The target was the 4'-phosphopantetheinyl transferase domain-containing protein from a Flavobacteriales bacterium.

Target sequence: MPVVLHRNIDNNTQLAIWKMSEPLEELIKLGVPIPENIKSNKRMKEWMCSRLLLKQLAPNSNISYNQHGAPSLSNDSAISISHSHECCVILVSMQTAAIDIEFISTKANRLKDMFVSKEEEGLIKKSEMYTLIWCAKECLFKIHQKGNLIFKEDLIIKKIEHNSINTFMKKTAYTLHFEKFEDYFLVYYFE

Starting minibinder: MKRIFGASKDSETSKRIDELAEQNAGSLDLDPETGTFTKSDGGTVTVPSDPDDPDYKTTVARVLEKIDDDDVLQELIDLLSQ

Co-folded model of the target and the binder:
Amino acid sequence: MPVVLHRNIDNNTQLAIWKMSEPLEELIKLGVPIPENIKSNKRMKEWMCSRLLLKQLAPNSNISYNQHGAPSLSNDSAISISHSHECCVILVSMQTAAIDIEFISTKANRLKDMFVSKEEEGLIKKSEMYTLIWCAKECLFKIHQKGNLIFKEDLIIKKIEHNSINTFMKKTAYTLHFEKFEDYFLVYYFE
Amino acid sequence: MKRIFGASKDSETSKRIDELAEQNAGSLDLDPETGTFTKSDGGTVTVPSDPDDPDYKTTVARVLEKIDDDDVLQELIDLLSQ
């Protein structure tokens, strides 16, 4: 399993990226249970790779999900998981962990009317920035972990800097970390 | 009978949306009986029935963003945007 990046951001915070290169049949031999409601080969690979990566980073912990689909660890550490294209990423930290990875493509551009406000259009200098804004709003959504959150109205991208994004989620300010990794954007937050 | 993307359009358009979603249920990880989508991390998502629900647009966008077939994605966007 090729872990292509493993970063200890601080003593309590780890970020890891995994390339999902193995055939599904080889992953199945490893015995990771697949939920019945995951039916596509791609989603099965994503599930299995994230579980294997989690075992490497937090081997003594179990993962569970709340009613909004947000993961948590039995050892009280915070965890966030994301998949895009060929990559799986995990962020583990003490109190808050939120991470999203997005392959740069035109998909976000085609969905822009659902999540980008007119004001935010003023930030767009390159076509790929729609992918970055989507990635940032998914990251904010993962911090929120609750319903009743409208991407276009409640999540506001204020400024995009070199390696950070200044945002508001409703009335609370968040500064997100971001970077470009190969043909992906990676956006994350931790406490 | 459930409207997989909620009660957003006239009957003919809604029927086409449901047909398109059901024909692609495997690639969407959609259970057509419950109208529930499974995310790659194992969580589940259901599109609200009421398009005026505050979670509707965001949930639709998050489901559509997971669609890999460009033609299916574009047709659903077109139908849901009318």
């Amino acid at each position: 399993m090729p872990v292509v990046l493993h970063r200890n951001i601080d003593n309590n915070t780890q970020l890891a990226i995994w390339k999902m290169s193995e055939p599904l049949e080889e992953l199945i031999k490893l015995g990771v249970p697949i939920p019945e409601n995951i039916k596509s080969n791609k989603r099965m690979k994503e599930w299995m790779c994230s579980r294997l990566l989690l075992k490497q980073l937090a081997p003594n912990s179990n993962i569970s999900y709340n009613q909004h689909g947000a993961p948590s660890l039995s050892n009280d550490s915070a965890i966030s998981i994301s998949h895009s294209h060929e990559c799986c990423v995990i962020l583990v930290s003490m109190q808050t962990a939120a991470i999203d990875i997005e392959f740069i493509s035109t998909k976000a551009n085609r969905l822009k009317d659902m999540f980008v406000s007119k004001e935010e259009e003023g930030l767009i200098k390159k076509s790929e920035m729609y992918t970055l804004i989507w990635c940032a709003k998914e990251c904010l959504f993962k911090i929120h972990q609750k319903g009743n959150l409208i991407f276009k109205e409640d999540l506001i991208i204020k400024k995009i800097e070199h390696n950070s994004i200044n945002t508001f989620m409703k009335k609370t300010a968040y500064t997100l970390h971001f970077e470009k990794f190969e043909d992906y954007f990676l956006v994350y937050y931790f406490e | 009978m459930k409207r997989i993307f909620g009660a957003s359009k006239d009957s003919e358009t809604s029927k086409r949306i449901d047909e398109l979603a059901e024909q692609n249920a495997g690639s969407l990880d959609l259970d057509p009986e419950t109208g529930t989508f499974t995310k790659s991390d194992g969580g589940t998502v259901t599109v609200p029935s009421d398009p005026d629900d505050p979670d509707y647009k965001t949930t639709v966008a998050r489901v559509l963003e997971k669609i890999d077939d460009d033609d299916v994605l574009q047709e659903l966007i077109d139908l849901l945007s009318q």

Every structure and outcome here was computed, and none was measured in a lab.

## Mutant 1: E65K/D68G

Against the target, E65K/D68G was predicted to perform worse than the parent, the best design so far, which was kept. On the binder's second helix, Lys65 turned a like-charge approach to target Glu102 into a salt bridge but lost its contacts with target Lys107. In the following loop, Gly68 gave up salt bridges to target Lys42 and Lys107. The losses apparently outweighed the new charge pair.

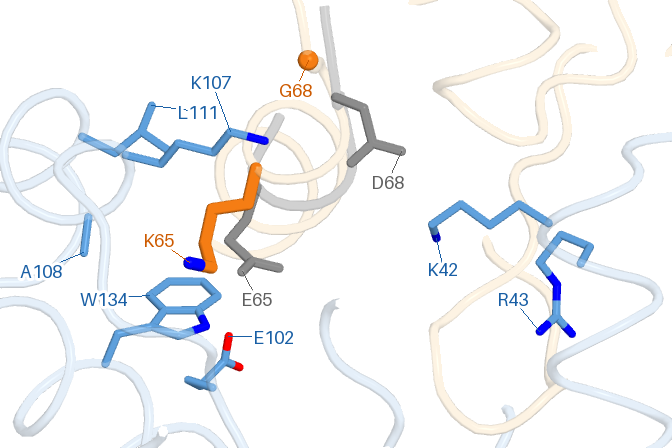
E65K/D68G near target Lys42, Glu102 and Lys107, with old side chains gray, new ones orange and target residues blue. These views use one predicted model apiece and draw its polar contacts as dashes; the text goes by what most predictions agree on, which may be fewer bonds.

## Mutant 2: L64H/L73F

With L64H/L73F, predicted binding deteriorated sharply, and the parent stayed. Binder Leu64 had rested against target Leu111 and Met114, and third-helix Leu73 against target Lys107. Rigid rings may have fitted poorly there, but the mutant could not be placed reliably enough to tell.

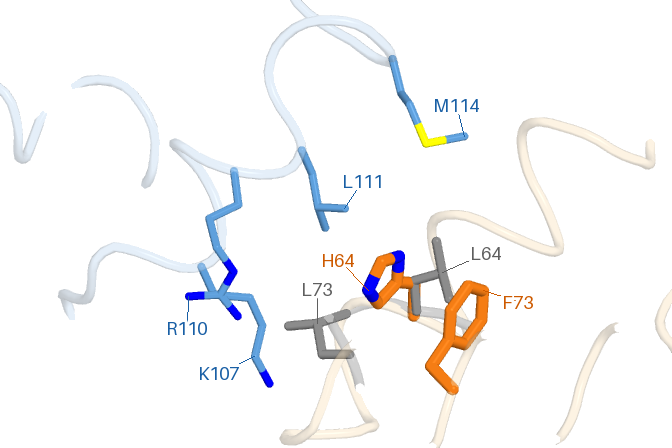
L64H/L73F with target Lys107, Arg110, Leu111 and Met114.

## Mutant 3: D55L/A61L

D55L/A61L probably bound worse, according to the prediction, and was dropped. On the second helix, Leu55 could not make aspartate's hydrogen bonds to the backbone of target Asn148 and Leu149. Leu61 reached beyond target Met114 and Trp134 to Leu111, Phe115 and Phe151, but the extra hydrophobic contact brought no net benefit.

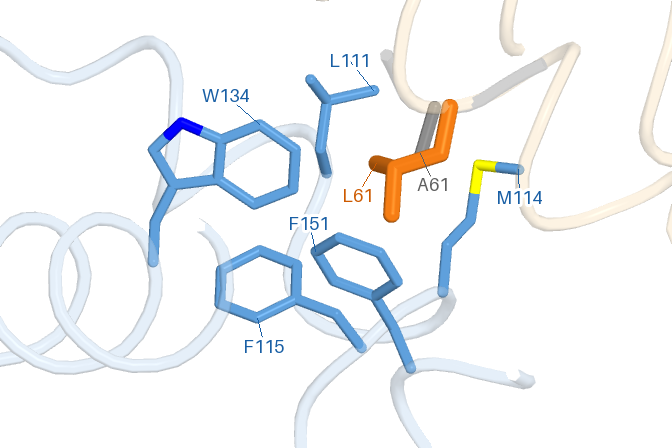
A61L among target Leu111, Met114, Phe115, Trp134 and Phe151.

## Mutant 4: S40L/D70E

S40L/D70E was predicted to perform on par with the parent, which remained in place. The binder's loop residue Leu40 lost serine's hydrogen bond to target His83 but added packing against target Arg43. Third-helix Glu70 kept the salt bridge to target Arg110 and hydrogen-bonded to target Thr106. These trades may have cancelled out.

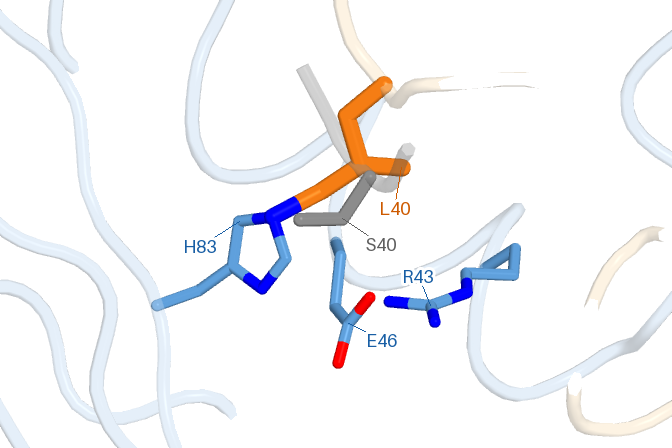
S40L beside target Arg43, Glu46 and His83.

## Mutant 5: D55N/I67D

Relative to the parent, computed binding deteriorated greatly with D55N/I67D, so neither replacement was kept. Binder Asn55 still hydrogen-bonded to target Asn148, but aspartate's bonds to the target backbone disappeared. Loop residue Asp67 retained its backbone bond to target Lys107. Both replacements tried at 55 lost the same backbone bonds, suggesting that the carboxylate mattered, though burying a charge at 67 could also have hurt.

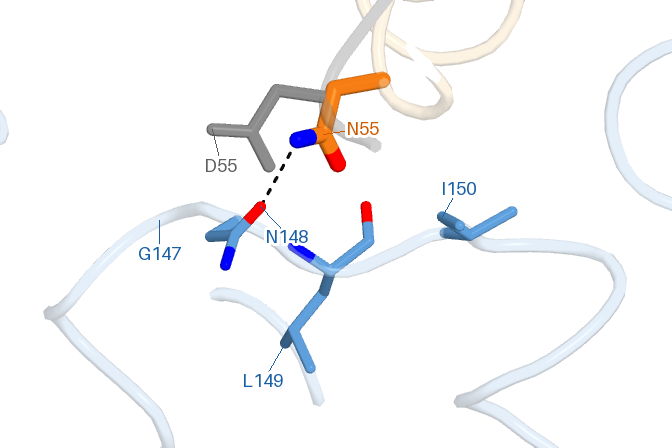
D55N beside target Gly147, Asn148, Leu149 and Ile150.

## Mutant 6: L73W/Q74R

L73W/Q74R was modelled as binding much worse and was discarded. Binder Trp73 spread from target Lys107 onto Arg110 and Leu111, while Arg74 exchanged a hydrogen bond to Arg110 for a nearby like charge. Binder Leu64 also lost target Met114. Repulsion and crowding were both plausible, and each aromatic tried at 73 had accompanied a large decline.

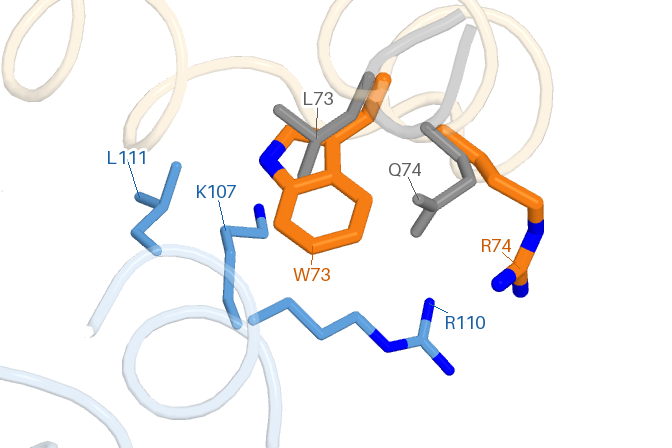
L73W/Q74R facing target Lys107, Arg110 and Leu111.

## Mutant 7: T58W/Q74E

Against the target, T58W/Q74E was expected to perform worse than the parent, which stood. Second-helix Trp58 contacted target Trp134, Lys137, Glu138, Phe141 and Phe151, but lost threonine's hydrogen bonds to the target backbone. Binder Glu74 formed a salt bridge with target Arg110. Binder Arg62 lost its packing on Phe151, hinting that the indole crowded its neighbor.

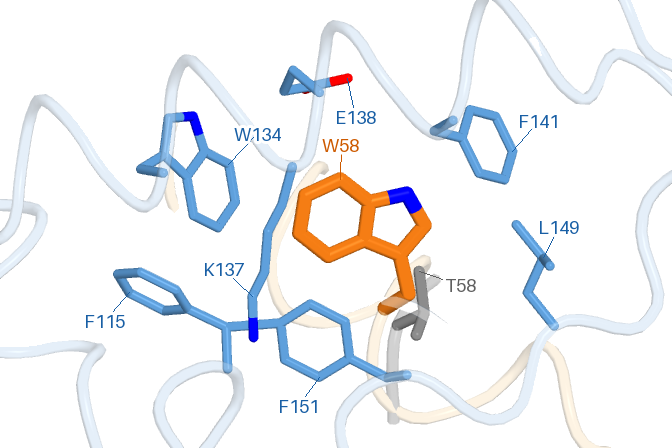
T58W among target Trp134, Lys137, Glu138, Phe141 and Phe151.

## Mutant 8: D68Q/I77T

Predicted binding persisted essentially unchanged with D68Q/I77T, and the parent was retained. Binder Gln68 lay against target Lys42 without aspartate's salt bridges, and third-helix Thr77 only grazed target Arg110 and Leu111, where isoleucine had packed. Those salt bridges thus looked dispensable, so the first mutant may instead have suffered from Lys65 or glycine's flexibility.

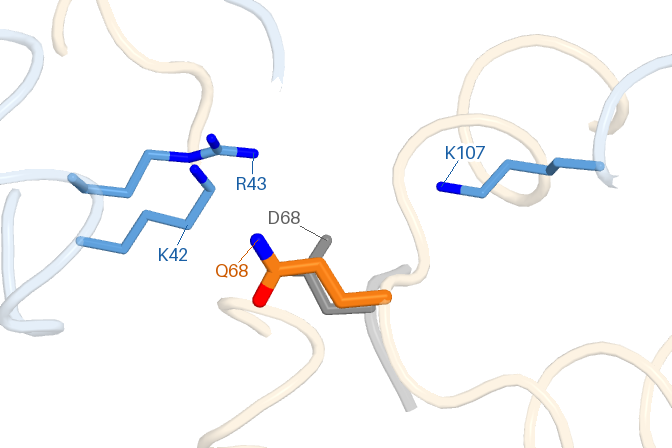
D68Q near target Lys42, Arg43 and Lys107.

## Mutant 9: D29L/I67W

D29L/I67W probably bound about equally in the prediction and was not adopted. In a binder loop, Leu29 replaced hydrogen bonds to target Lys39 and Ser40 and a salt bridge to Arg43 with packing against Asn37 and Arg43. Binder Trp67 kept the bond to target Lys107, which needed only its backbone. Both sites seemed to tolerate hydrophobic side chains.

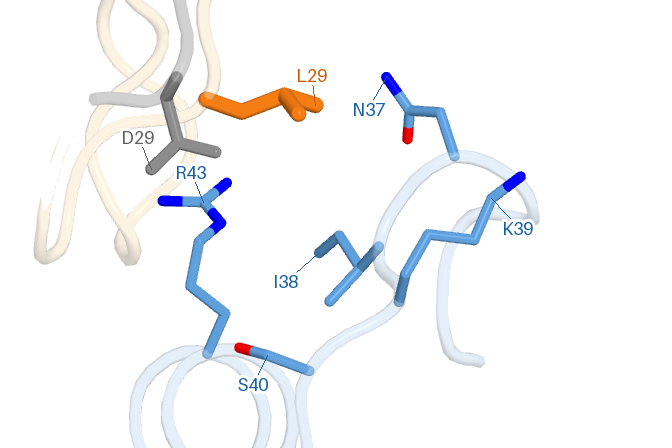
D29L alongside target Asn37, Lys39, Ser40 and Arg43.

## Mutant 10: R62Q/E65L

R62Q/E65L was predicted to outperform the parent and took its place. Second-helix Gln62 traded arginine's salt bridge to target Glu138 for a hydrogen bond, staying against Trp134 but leaving Phe141 and Phe151. Binder Leu65 removed the like charge near target Glu102, kept its contacts with Lys107, Leu111 and Trp134, and added Ala108. Leucine plausibly suited this largely nonpolar patch, although neither replacement was tested alone.

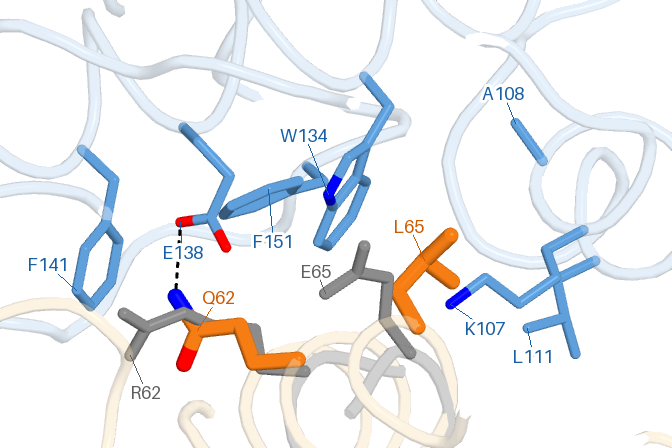
R62Q/E65L with target Lys107, Ala108, Leu111, Trp134 and Glu138.

## Mutant 11: L30I/K39Y

With L30I/K39Y, computed binding deteriorated relative to the new parent, which was kept. Binder loop position 30 made no lasting target contact either way. On the first strand, Tyr39 made a backbone hydrogen bond to target Arg43, which lysine had only brushed. Binder Asp29 lost its salt bridge to target Lys42, but other contacts formed, leaving the decline unexplained.

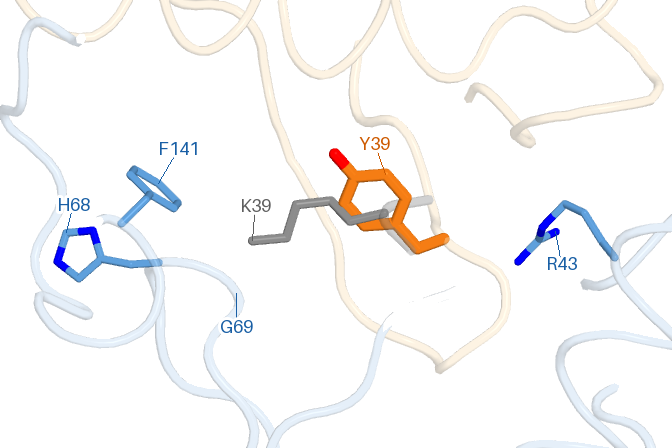
K39Y near target Arg43, His68, Gly69 and Phe141.

## Mutant 12: G43S/K66H

The prediction had G43S/K66H binding worse, and it was set aside. On the binder's second strand, Ser43 settled against target Gly69, which glycine had hardly reached. Binder His66 removed a like charge near target Lys42 but made only faint contacts. Binder Thr58 lost target Phe141, though the contacts offered no clear cause for the decline.

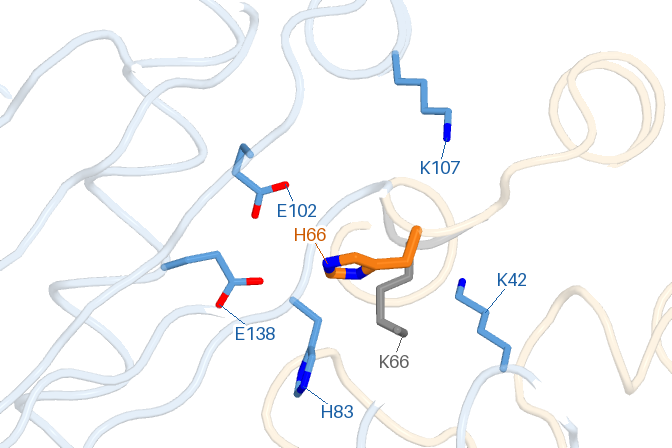
K66H near target Lys42, Glu102, Lys107 and Glu138.

## Mutant 13: A61V/L64V

Against the target, A61V/L64V was predicted to perform far worse than the parent and was dropped. Binder Val61 still met target Met114 and Trp134, and Val64 still met Leu111, while binder Leu65 lost target Ala108. So small a contact change explained little. Beta-branched valines favor helices less than alanine or leucine, so they may have strained the second helix.

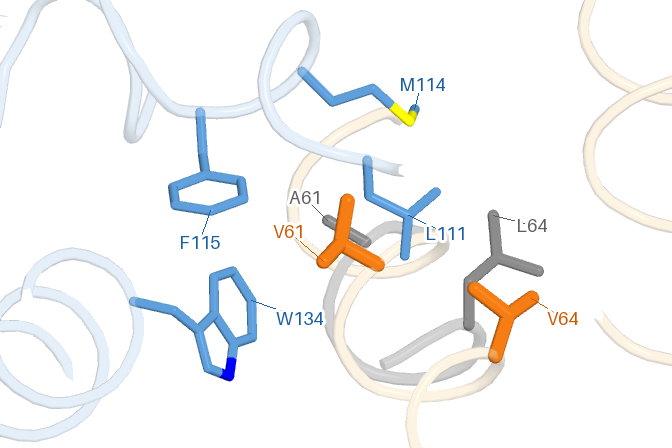
A61V/L64V against target Leu111, Met114, Phe115 and Trp134.

## Mutant 14: G26D/T58A

Predicted binding improved with G26D/T58A, which became the parent. First-helix Asp26 packed against target Ser40, which glycine had scarcely touched. Binder Ala58 kept target Phe151 but gave up Phe141 and a hydrogen bond to the Leu149 backbone. Binder Ala61 and Gln62 now reached Phe151, and Leu64 regained target Met114. A smaller residue at 58 may have let the helix sit closer, consistent with the tryptophan result, though Asp26 could also have contributed.

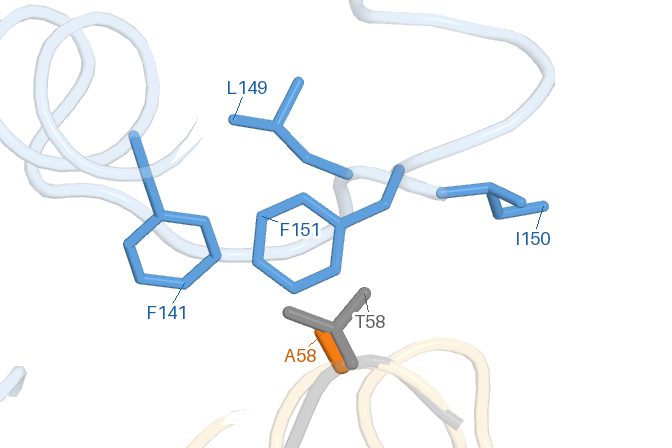
T58A beside target Phe141, Leu149, Ile150 and Phe151.

## Mutant 15: D41Y/L64R

D41Y/L64R was modelled as binding about equally, so the parent stayed. Binder loop residue Tyr41 kept its backbone bond to target Tyr65 and its packing on Ile81, and added Pro71. Binder Arg64 covered target Leu111 and Met114 as leucine had, presumably through its aliphatic stem. Given the histidine and valine results, reach and flexibility may have mattered most at 64.

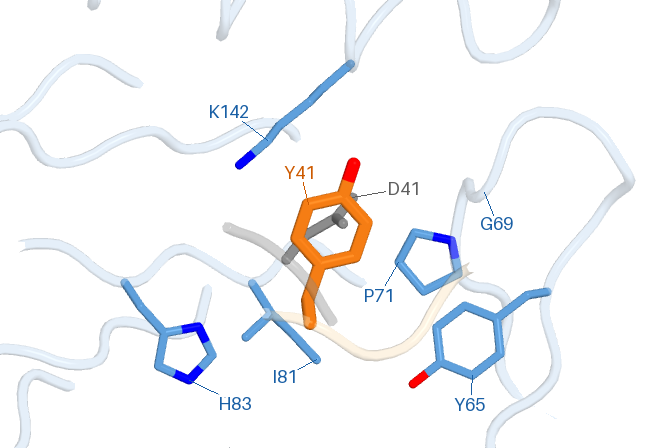
D41Y near target Tyr65, Pro71 and Ile81.

## Mutant 16: K39R/L65F

K39R/L65F was predicted to perform worse than the parent and was not kept. Binder Arg39 hydrogen-bonded to the backbone of target His68 and Gly69, where lysine had made little contact. Binder Phe65 kept leucine's contacts and added target Phe115, but binder Ala61 lost target Phe151 and Leu73 lost Lys107. The larger ring may have nudged the helices away.

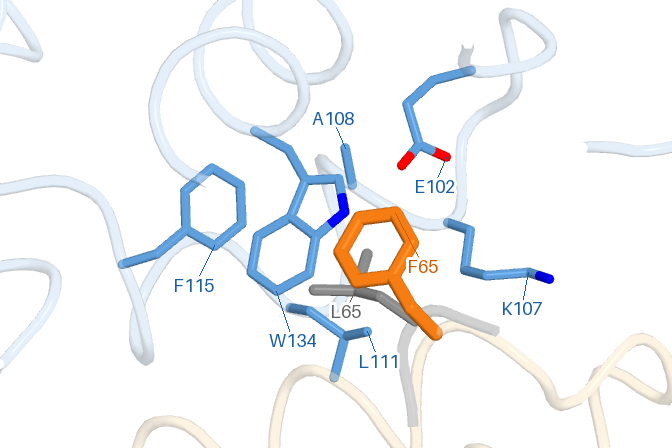
L65F among target Lys107, Ala108, Leu111, Phe115 and Trp134.

## The final design

The best design was G26D/T58A/R62Q/E65L, with a confidently modelled interface and far better predicted binding than the start.

Final sequence: MKRIFGASKDSETSKRIDELAEQNADSLDLDPETGTFTKSDGGTVTVPSDPDDPDYKATVAQVLLKIDDDDVLQELIDLLSQ

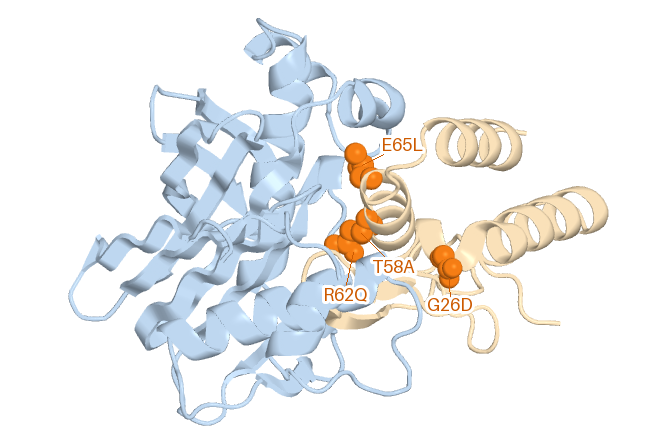
The final complex, with the target pale blue, the binder pale orange and side chains that differ from the start as orange spheres.

## What this target wants

The predictions favored a closely fitting second helix against target Leu111, Met114, Trp134 and Phe151. That meant alanine at binder positions 58 and 61, a long, flexible side chain at 64 and leucine at 65, with Gln62 hydrogen-bonding to target Glu138. Around this core, they favored keeping binder Asp55 against the target's Asn148 backbone, Leu73 against Lys107 and Leu111, and an acid at 70 and Gln74 facing Arg110. Binder positions 29, 40, 41, 68 and 77 appeared more tolerant.

They disfavored mutants with aromatics at 58, 65 or 73, larger residues at 61, histidine or valine at 64, aspartate at 67, or arginine facing Arg110, although all replacements came in pairs and individual effects remained inferences. Added bulk often made more contacts without improving predicted binding.